# Shaping a nanobody against an anti-sigma factor antagonist

The target, an anti-sigma factor antagonist from Planctomycetota (possibly one domain of it): MKIETQQVGTVEVFKPIGTLVEDDATTFAQKLKRRLSSSSARVVLDLHEVPYVDSTAIEALLDAAEQMEQRTSRLRLVSVAPTVREVLELTGLSKRMQFFEQVQDAVRSFL

The starting binder, a 121-residue nanobody: EVQLVESGGGLVQPGGSLRLSCAASGSTFYDNPGAWYRQAPGKGRELVAGIISDGITNYADSVKGRFTISRDNAKNTLYLQMNSLRPEDTAVYYCAFLFFSRRTLTQTIYWGQGTLVTVSS

Modelled complex:
């Protein structure tokens, strides 16, 4: 699985590429947890190139969202595919996250 | 095609319990996300509980600690255990499943027709 990263000021843009299922979802979860380990971390999760996620990947998003809530913040997601968005909305998990259409808007939300 | 049939609704006194069931037919829903929604008279539909997997659930604040969503994959059935029921829980309850076909790369949400729960003295 490929993950691209980009630094935009103090914000790290974390961009996994491809379907997040099985081992790839586990690797994604581990890497996301590591990127959020600092209490001052500013992370934007760009899902533009992720057409589908399994339950392991959703659990990773939920864990990250909970971690951000403990810091009085919310996980920022960019360009979430309709299939992924529908899962989050159907199960009520979308309210725990912030959704953006462009990376620049998500980065700006930290200011 | 896929059909969802809710059961277990009815009239119950405040403080009572009910268990709603939603049986799926026409496909296997193993590990598919599911949810229970409700709609009270004159109000919009609202989420009650959602489930991604047996370990990943979410609840509306108004029902936390009182309701439990679960499923039995062998029976293709989604459940909602409702305890400590209150008059404000009166509503038509709908189940939903989300099915994703890896073969056709399509995703469909199936809804049941609803089952009425009335909490009243």
């Amino acid at each position: 699985m490929k993950i691209e990263t980009q630094q935009v000021g103090t914000v790290e843009v974390f961009k996994p590429i491809g379907t997040l299922v099985e081992d790839d979802a586990t690797t994604f979860a581990q890497k996301l947890k590591r990127r959020l380990s600092s209490s001052s971390a500013r992370v934007v999760l760009d899902l533009h190139e992720v057409p589908y996620v399994d339950s392991t990947a959703i659990e990773a998003l939920l864990d990250a969202a909970e971690q951000m809530e403990q810091r009085t913040s919310r996980l920022r997601l960019v360009s979430v595919a309709p299939t992924v968005r529908e899962v989050l909305e159907l199960t009520g998990l979308s309210k725990r996250m912030q959704f953006f259409e462009q990376v620049q808007d998500a980065v700006r939300s930290f200011l | 095609e896929v059909q969802l049939v809710e059961s277990g609704g009815g009239l119950v006194q405040p403080g009572g319990s009910l268990r709603l069931s939603c049986a799926a037919s026409g496909s296997t829903f193993y590990d598919n996300p599911g949810a229970w929604y409700r709609q009270a008279p004159g109000k919009g539909r609202e989420l009650v509980a959602g489930i991604i997997s047996d370990g990943i659930t979410n609840y509306a604040d108004s029902v936390k600690g009182r309701f439990t969503i679960s499923r039995d994959n062998a029976k293709n059935t989604l459940y909602l255990q409702m305890n400590s029921l209150r008059p404000e829980d009166t509503a038509v309850y709908y189940c939903a499943f989300l099915f994703f076909s890896r073969r056709t790369l399509t995703q469909t949400i199936y809804w049941g027709q609803g089952t009425l729960v009335t909490v009243s003295s």

Numbering is sequential along each chain, not an antibody scheme. Structures and binding outcomes alike were predicted from modeled interfaces, never measured.

The site spanned two largely helical stretches of the target, S55 to E59 and T83 to L93, plus Y52 in a neighboring loop. The binder met it with its CDR1, CDR2 and CDR3 loops and some framework residues. Each step made replacements in the binder, starting from the best design so far and being compared with it.

## Around target L90 and T91

The first step was N58→E/F97→S. Binder N58 had hydrogen-bonded to the backbone of target T91 and G92, while F97 grazed target L90. Binding was predicted to weaken sharply, and no reliable pose emerged. Glutamate lacks asparagine's side-chain hydrogen-bond donor, a possible cost, though F97→S may also have mattered.

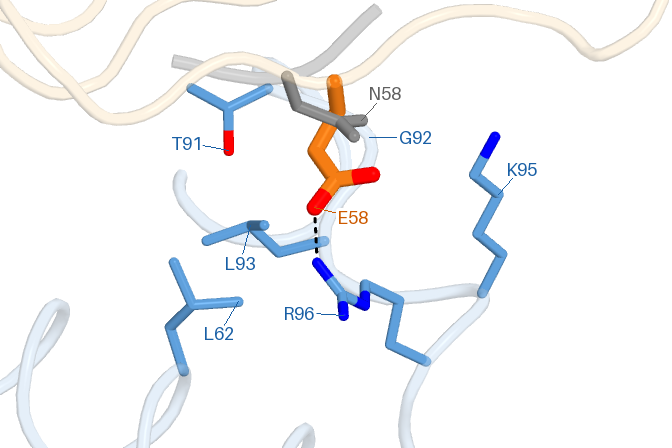
N58→E near target T91, G92 and L93, with the old side chain gray, the new one orange and the target blue. The close-ups each come from a single predicted structure, whose polar contacts are dashed; only those that persist from model to model count as bonds in the text.

Next came I52→Y/S53→F/F97→I/L98→I. Binder I52 had rested on target S55, I58, T91 and L93, and L98 on target E86, V87 and L90; the other two made glancing contact. The set was computed to be highly unfavorable. Placement was uncertain, perhaps because two new aromatic rings crowded CDR2.

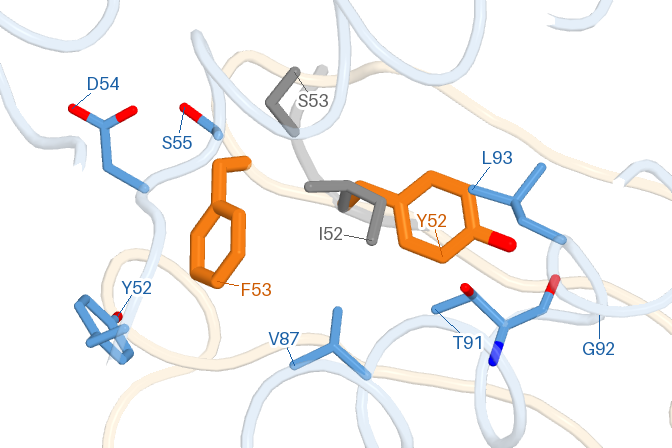
I52→Y/S53→F laid onto the earlier pose, near target S55, T91 and L93.

A35→S/Q107→Y changed a CDR1 residue lying against target L90 and a CDR3 residue hydrogen-bonded to target T83 and E86. The variant was predicted to bind far worse. Without a dependable pose, neither the added polarity at 35 nor the bulk at 107 could be singled out.

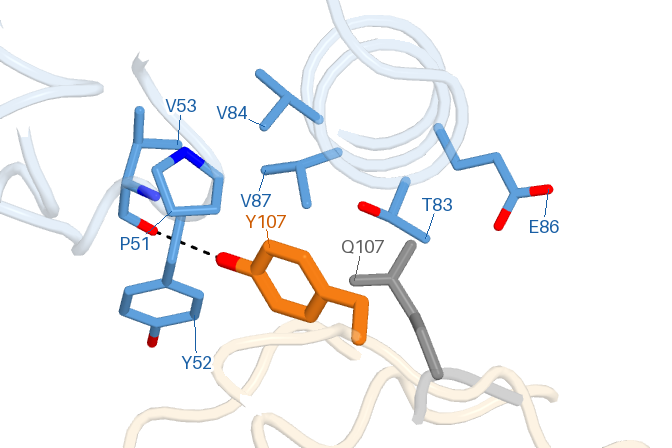
Q107→Y near target T83, E86 and V87.

In G34→T/F97→Y, the old residues had only brushed target T91 and L90, respectively. The pair was predicted to be harmful. Neither newcomer held a target contact, and binder A35 lost target L90, suggesting an indirect disturbance.

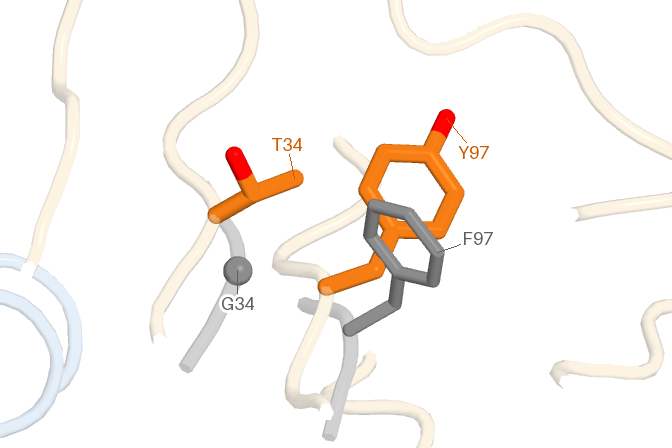
G34→T/F97→Y, with no target residue close enough to draw.

## Target E59 and the face under CDR3

G55→R/F100→L replaced a CDR2 glycine with no lasting contact and a CDR3 ring lying on target Y52. The pair was predicted to boost binding and was carried forward. Binder R55 formed a salt bridge with target E59, and L100 settled on target V87. Both charge pairing and the new hydrophobic fit plausibly helped.

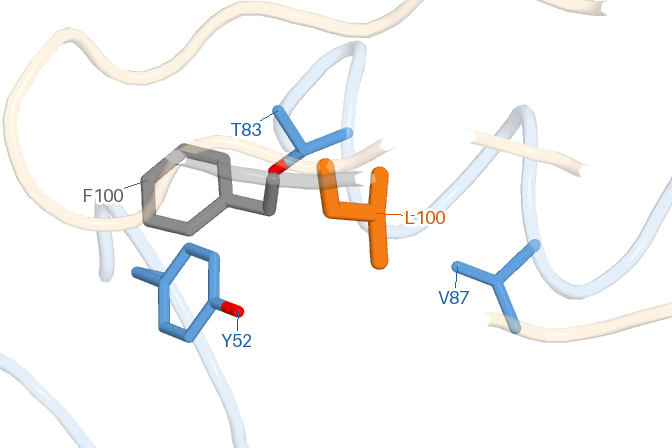
F100→L near target Y52, T83 and V87.

N58→S/L100→K/T106→G/I109→Y followed. Binder N58 had bonded to target T91 and G92, L100 had covered target V87, T106 had grazed target T83, and I109 had leaned on target E86. Predicted binding diminished greatly. Serine lost the G92 bond, and lysine, despite bonding to target V53's backbone, put a charge beside hydrophobic V87, which may have been costly.

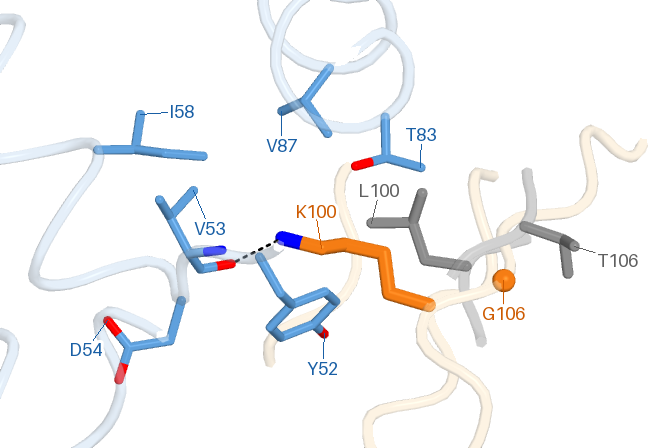
L100→K/T106→G near target Y52, V53, T83 and V87.

R55→P/A96→L/S101→G/I109→T altered the binder's bridge to target E59, its light contacts with target L90 and Y52, and its packing on target E86. This was computed to be unfavorable. The pose shifted and proline held no contact; new hydrogen bonds apparently failed to offset the lost bridge and packing.

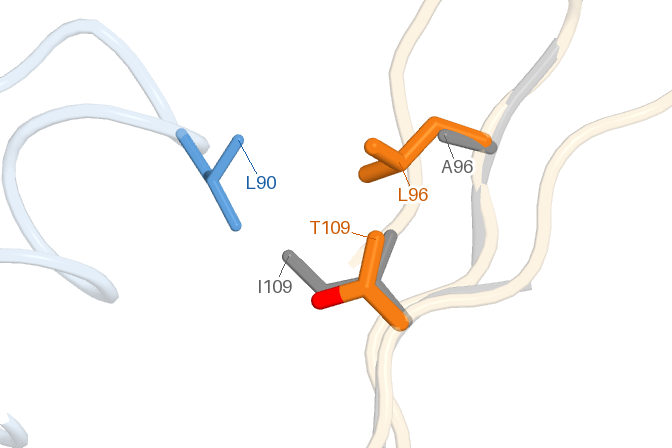
I109→T/A96→L near target L90, with the old binder laid onto the new pose.

## CDR2 and the patch around target I58

The next step was I52→T/N58→H/L98→Y/L105→F. Binder I52 had nestled among target I58, V87, T91 and L93, and N58 had bonded to the adjoining backbone. L98 had touched target E86 and V87, and L105 target P51. Much weaker binding was predicted. No trustworthy pose remained to explain it.

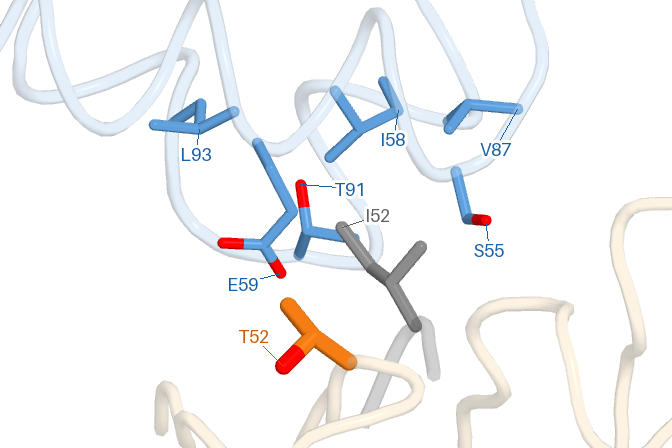
I52→T near target I58, V87, T91 and L93.

I52→L/S53→T was subtler, changing that same isoleucine and a serine that skimmed target S55. The pair was predicted to be very harmful. Leucine retained only target I58, and threonine barely reached target S55 and E59. In this setting, packing seemed to be lost with little in return.

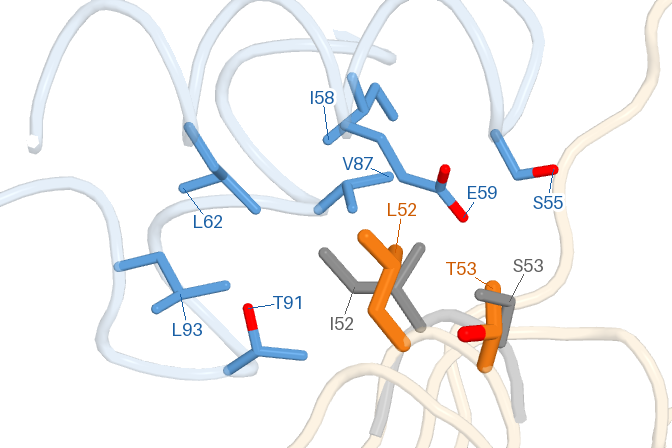
I52→L/S53→T near target S55, I58, E59 and V87.

## Target V21, P51 and Y52, and the CDR1 contacts

N58→S/R102→Y changed the binder's link to the target T91 and G92 backbone and an arginine lying across target V21 and Y52. This was predicted to weaken binding substantially. Serine kept only T91 and tyrosine only Y52, so either loss could have contributed.

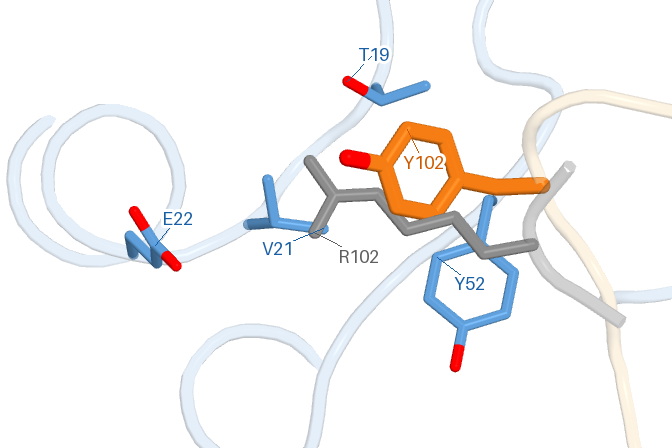
R102→Y near target V21, E22 and Y52.

Before G34→N/L105→M, the glycine had grazed target T91 and the leucine had rested on target P51. The computed effect was strongly unfavorable. Asparagine found no stable partner, and methionine moved to target T19 and Y52. These contacts did not explain so large a drop.

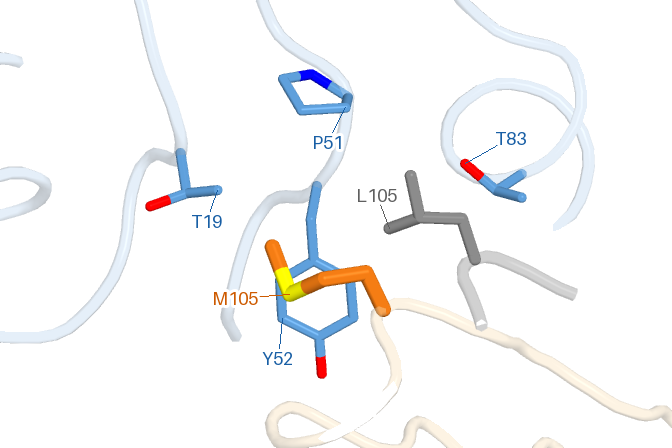
L105→M near target T19, P51 and Y52.

A35→D/S53→L replaced the alanine against target L90 and the serine near target S55. Predicted binding was far worse, with no convincing pose. Burying a carboxylate against leucine is generally expensive, making aspartate a reasonable suspect.

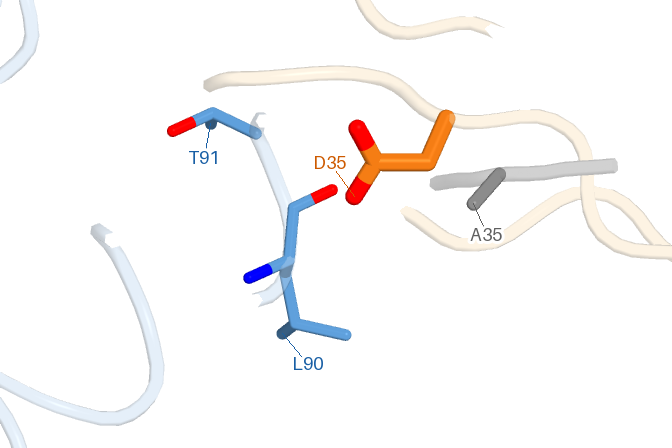
A35→D near target L90 and T91.

A35→V/S53→P/L100→V/R102→H involved binder residues that had touched target L90, S55, V87, and the V21/Y52 pair, respectively. The combination was predicted to diminish binding. Histidine hydrogen-bonded to target E22, but the pose shifted and binder positions 33, 52 and 100 all left target V87, possibly outweighing that gain.

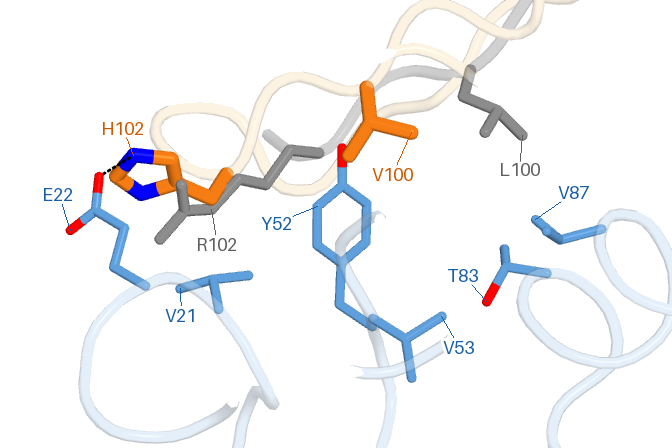
R102→H/L100→V near target V21, E22, Y52 and V87.

In P33→I/I109→M, the proline had sat on target V87 and the isoleucine on target E86. The variant was predicted to bind worse. Binder I33 added target L90 and R55 gained salt bridges, but M109 made little contact, and Y37 and N58 each lost a bond to the target backbone. The added contacts apparently did not compensate.

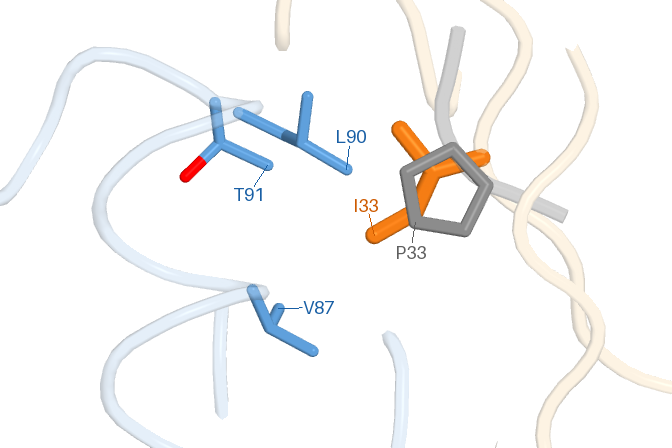
P33→I near target V87, L90 and T91.

A35→P/L100→F/R102→L/L105→Y replaced the binder's partners for target L90, V87, V21/Y52 and P51, in that order. A large weakening was predicted. Phenylalanine lay on target Y52 and T83, while the other three made faint contact or none, probably thinning the interface.

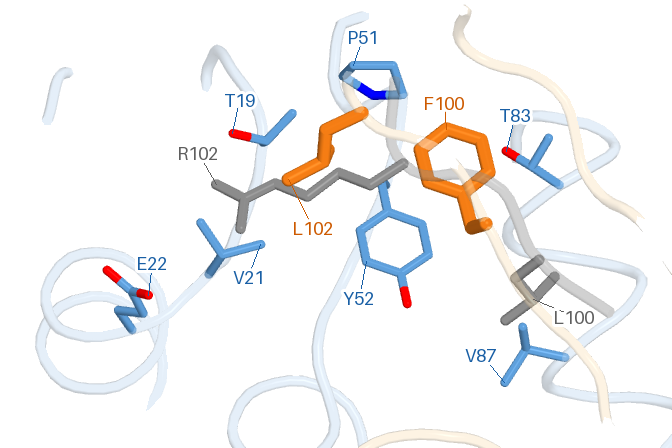
L100→F/R102→L near target V21, Y52, T83 and V87.

## CDR2 and CDR3 across both helices

I52→L/S53→T/L105→H/Q107→S combined the pair from step 9, at the target I58 patch and S55, with changes to residues touching target P51 and target P82, T83 and E86. It was predicted to strengthen binding and became the best design so far. Binder L52 packed on target S55 and I58, and H105 kept target P51. Hydrogen bonds joined T53 to target E59, S107 to target E86, and D31 to target S55, while R55 also bridged to target D63.

Binder Y37 lost its hold on target L90, and N58 its bond to target T91, but the new polar network apparently outweighed this. Since the CDR2 pair alone had fared badly, one or both CDR3 replacements made the difference, perhaps by changing how the binder sat.

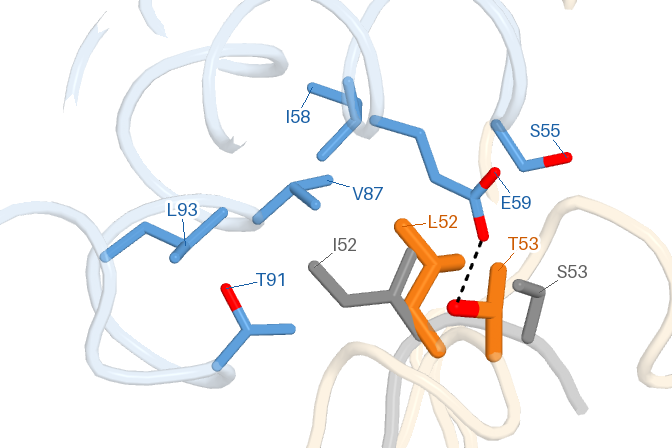
I52→L/S53→T near target S55, I58 and E59.

For D54→P/I56→V, the binder's aspartate had lacked a steady partner, while its isoleucine had touched target I58, E59, L62, T91 and L93. The pair was predicted to be helpful and was kept. Valine retained target I58, T91 and L93, and proline stayed out of contact. Contacts did not explain the gain; a stiffer loop, or less negative charge near the acidic helix, might.

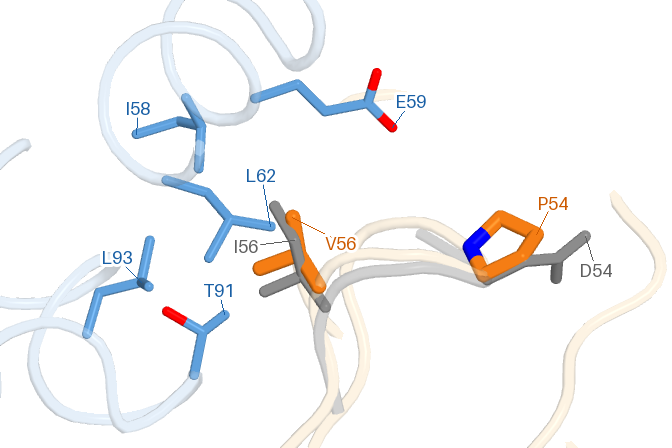
I56→V/D54→P near target I58, E59, L62, T91 and L93.

N58→F/R102→H replaced an asparagine now bonded to target L90's backbone and an arginine now bridging to target E22 while covering V21 and Y52. Binding was predicted to diminish steeply. Phenylalanine packed on target T91, G92 and K95, and histidine kept only Y52. Packing seemed a poor substitute for the two polar links.

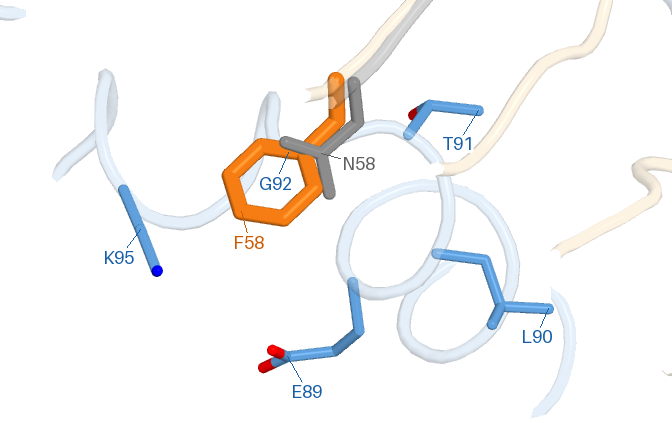
N58→F near target L90, T91, G92 and K95.

R55→F/N58→A/L98→M/H105→I changed the binder's bridges to target E59 and D63, its bond to target L90, and its packing on target E86, V87 and P51. The set was computed to be very unfavorable. Methionine and isoleucine preserved their packing, but phenylalanine disengaged and alanine made only slight contact, pointing to positions 55 and 58 as likely causes.

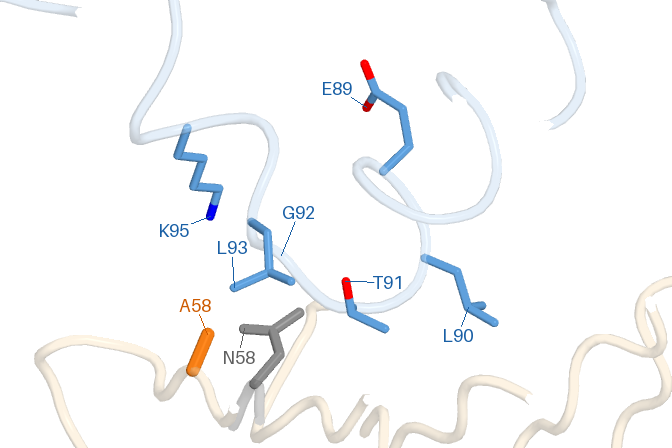
N58→A near target L90, T91, G92 and L93.

## The whole interface

The overall best design came from step 17 and carried I52→L/S53→T/D54→P/G55→R/I56→V/F100→L/L105→H/Q107→S. It had a confidently modeled interface and was predicted to bind far better than the start.

Its sequence: EVQLVESGGGLVQPGGSLRLSCAASGSTFYDNPGAWYRQAPGKGRELVAGILTPRVTNYADSVKGRFTISRDNAKNTLYLQMNSLRPEDTAVYYCAFLFLSRRTHTSTIYWGQGTLVTVSS

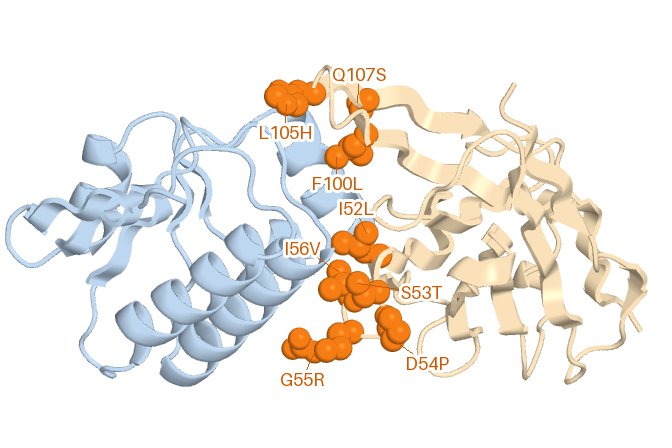
The final complex, with the target pale blue, the binder pale orange and the changed side chains as orange spheres.

The predictions favored compact, nonpolar side chains at the center: binder P33, A35, L98 and L100 over target V87 and L90, and L52 and V56 around target I58. At the rim they favored cations and hydrogen-bond donors facing acids: binder R55 with target E59 and D63, T53 with target E59, R102 with target E22, and S107 with target E86. Binder D31 bonded to target S55, H105 covered target P51, and N58 offered an amide to the target backbone near L90.

Designs that replaced A35, N58, R55 or R102, enlarged G34, or put charge against the hydrophobic center were all predicted to bind worse. Because replacements always came in groups, these are patterns rather than isolated effects, and the favored L52 and T53 came out ahead only with the accompanying CDR3 changes.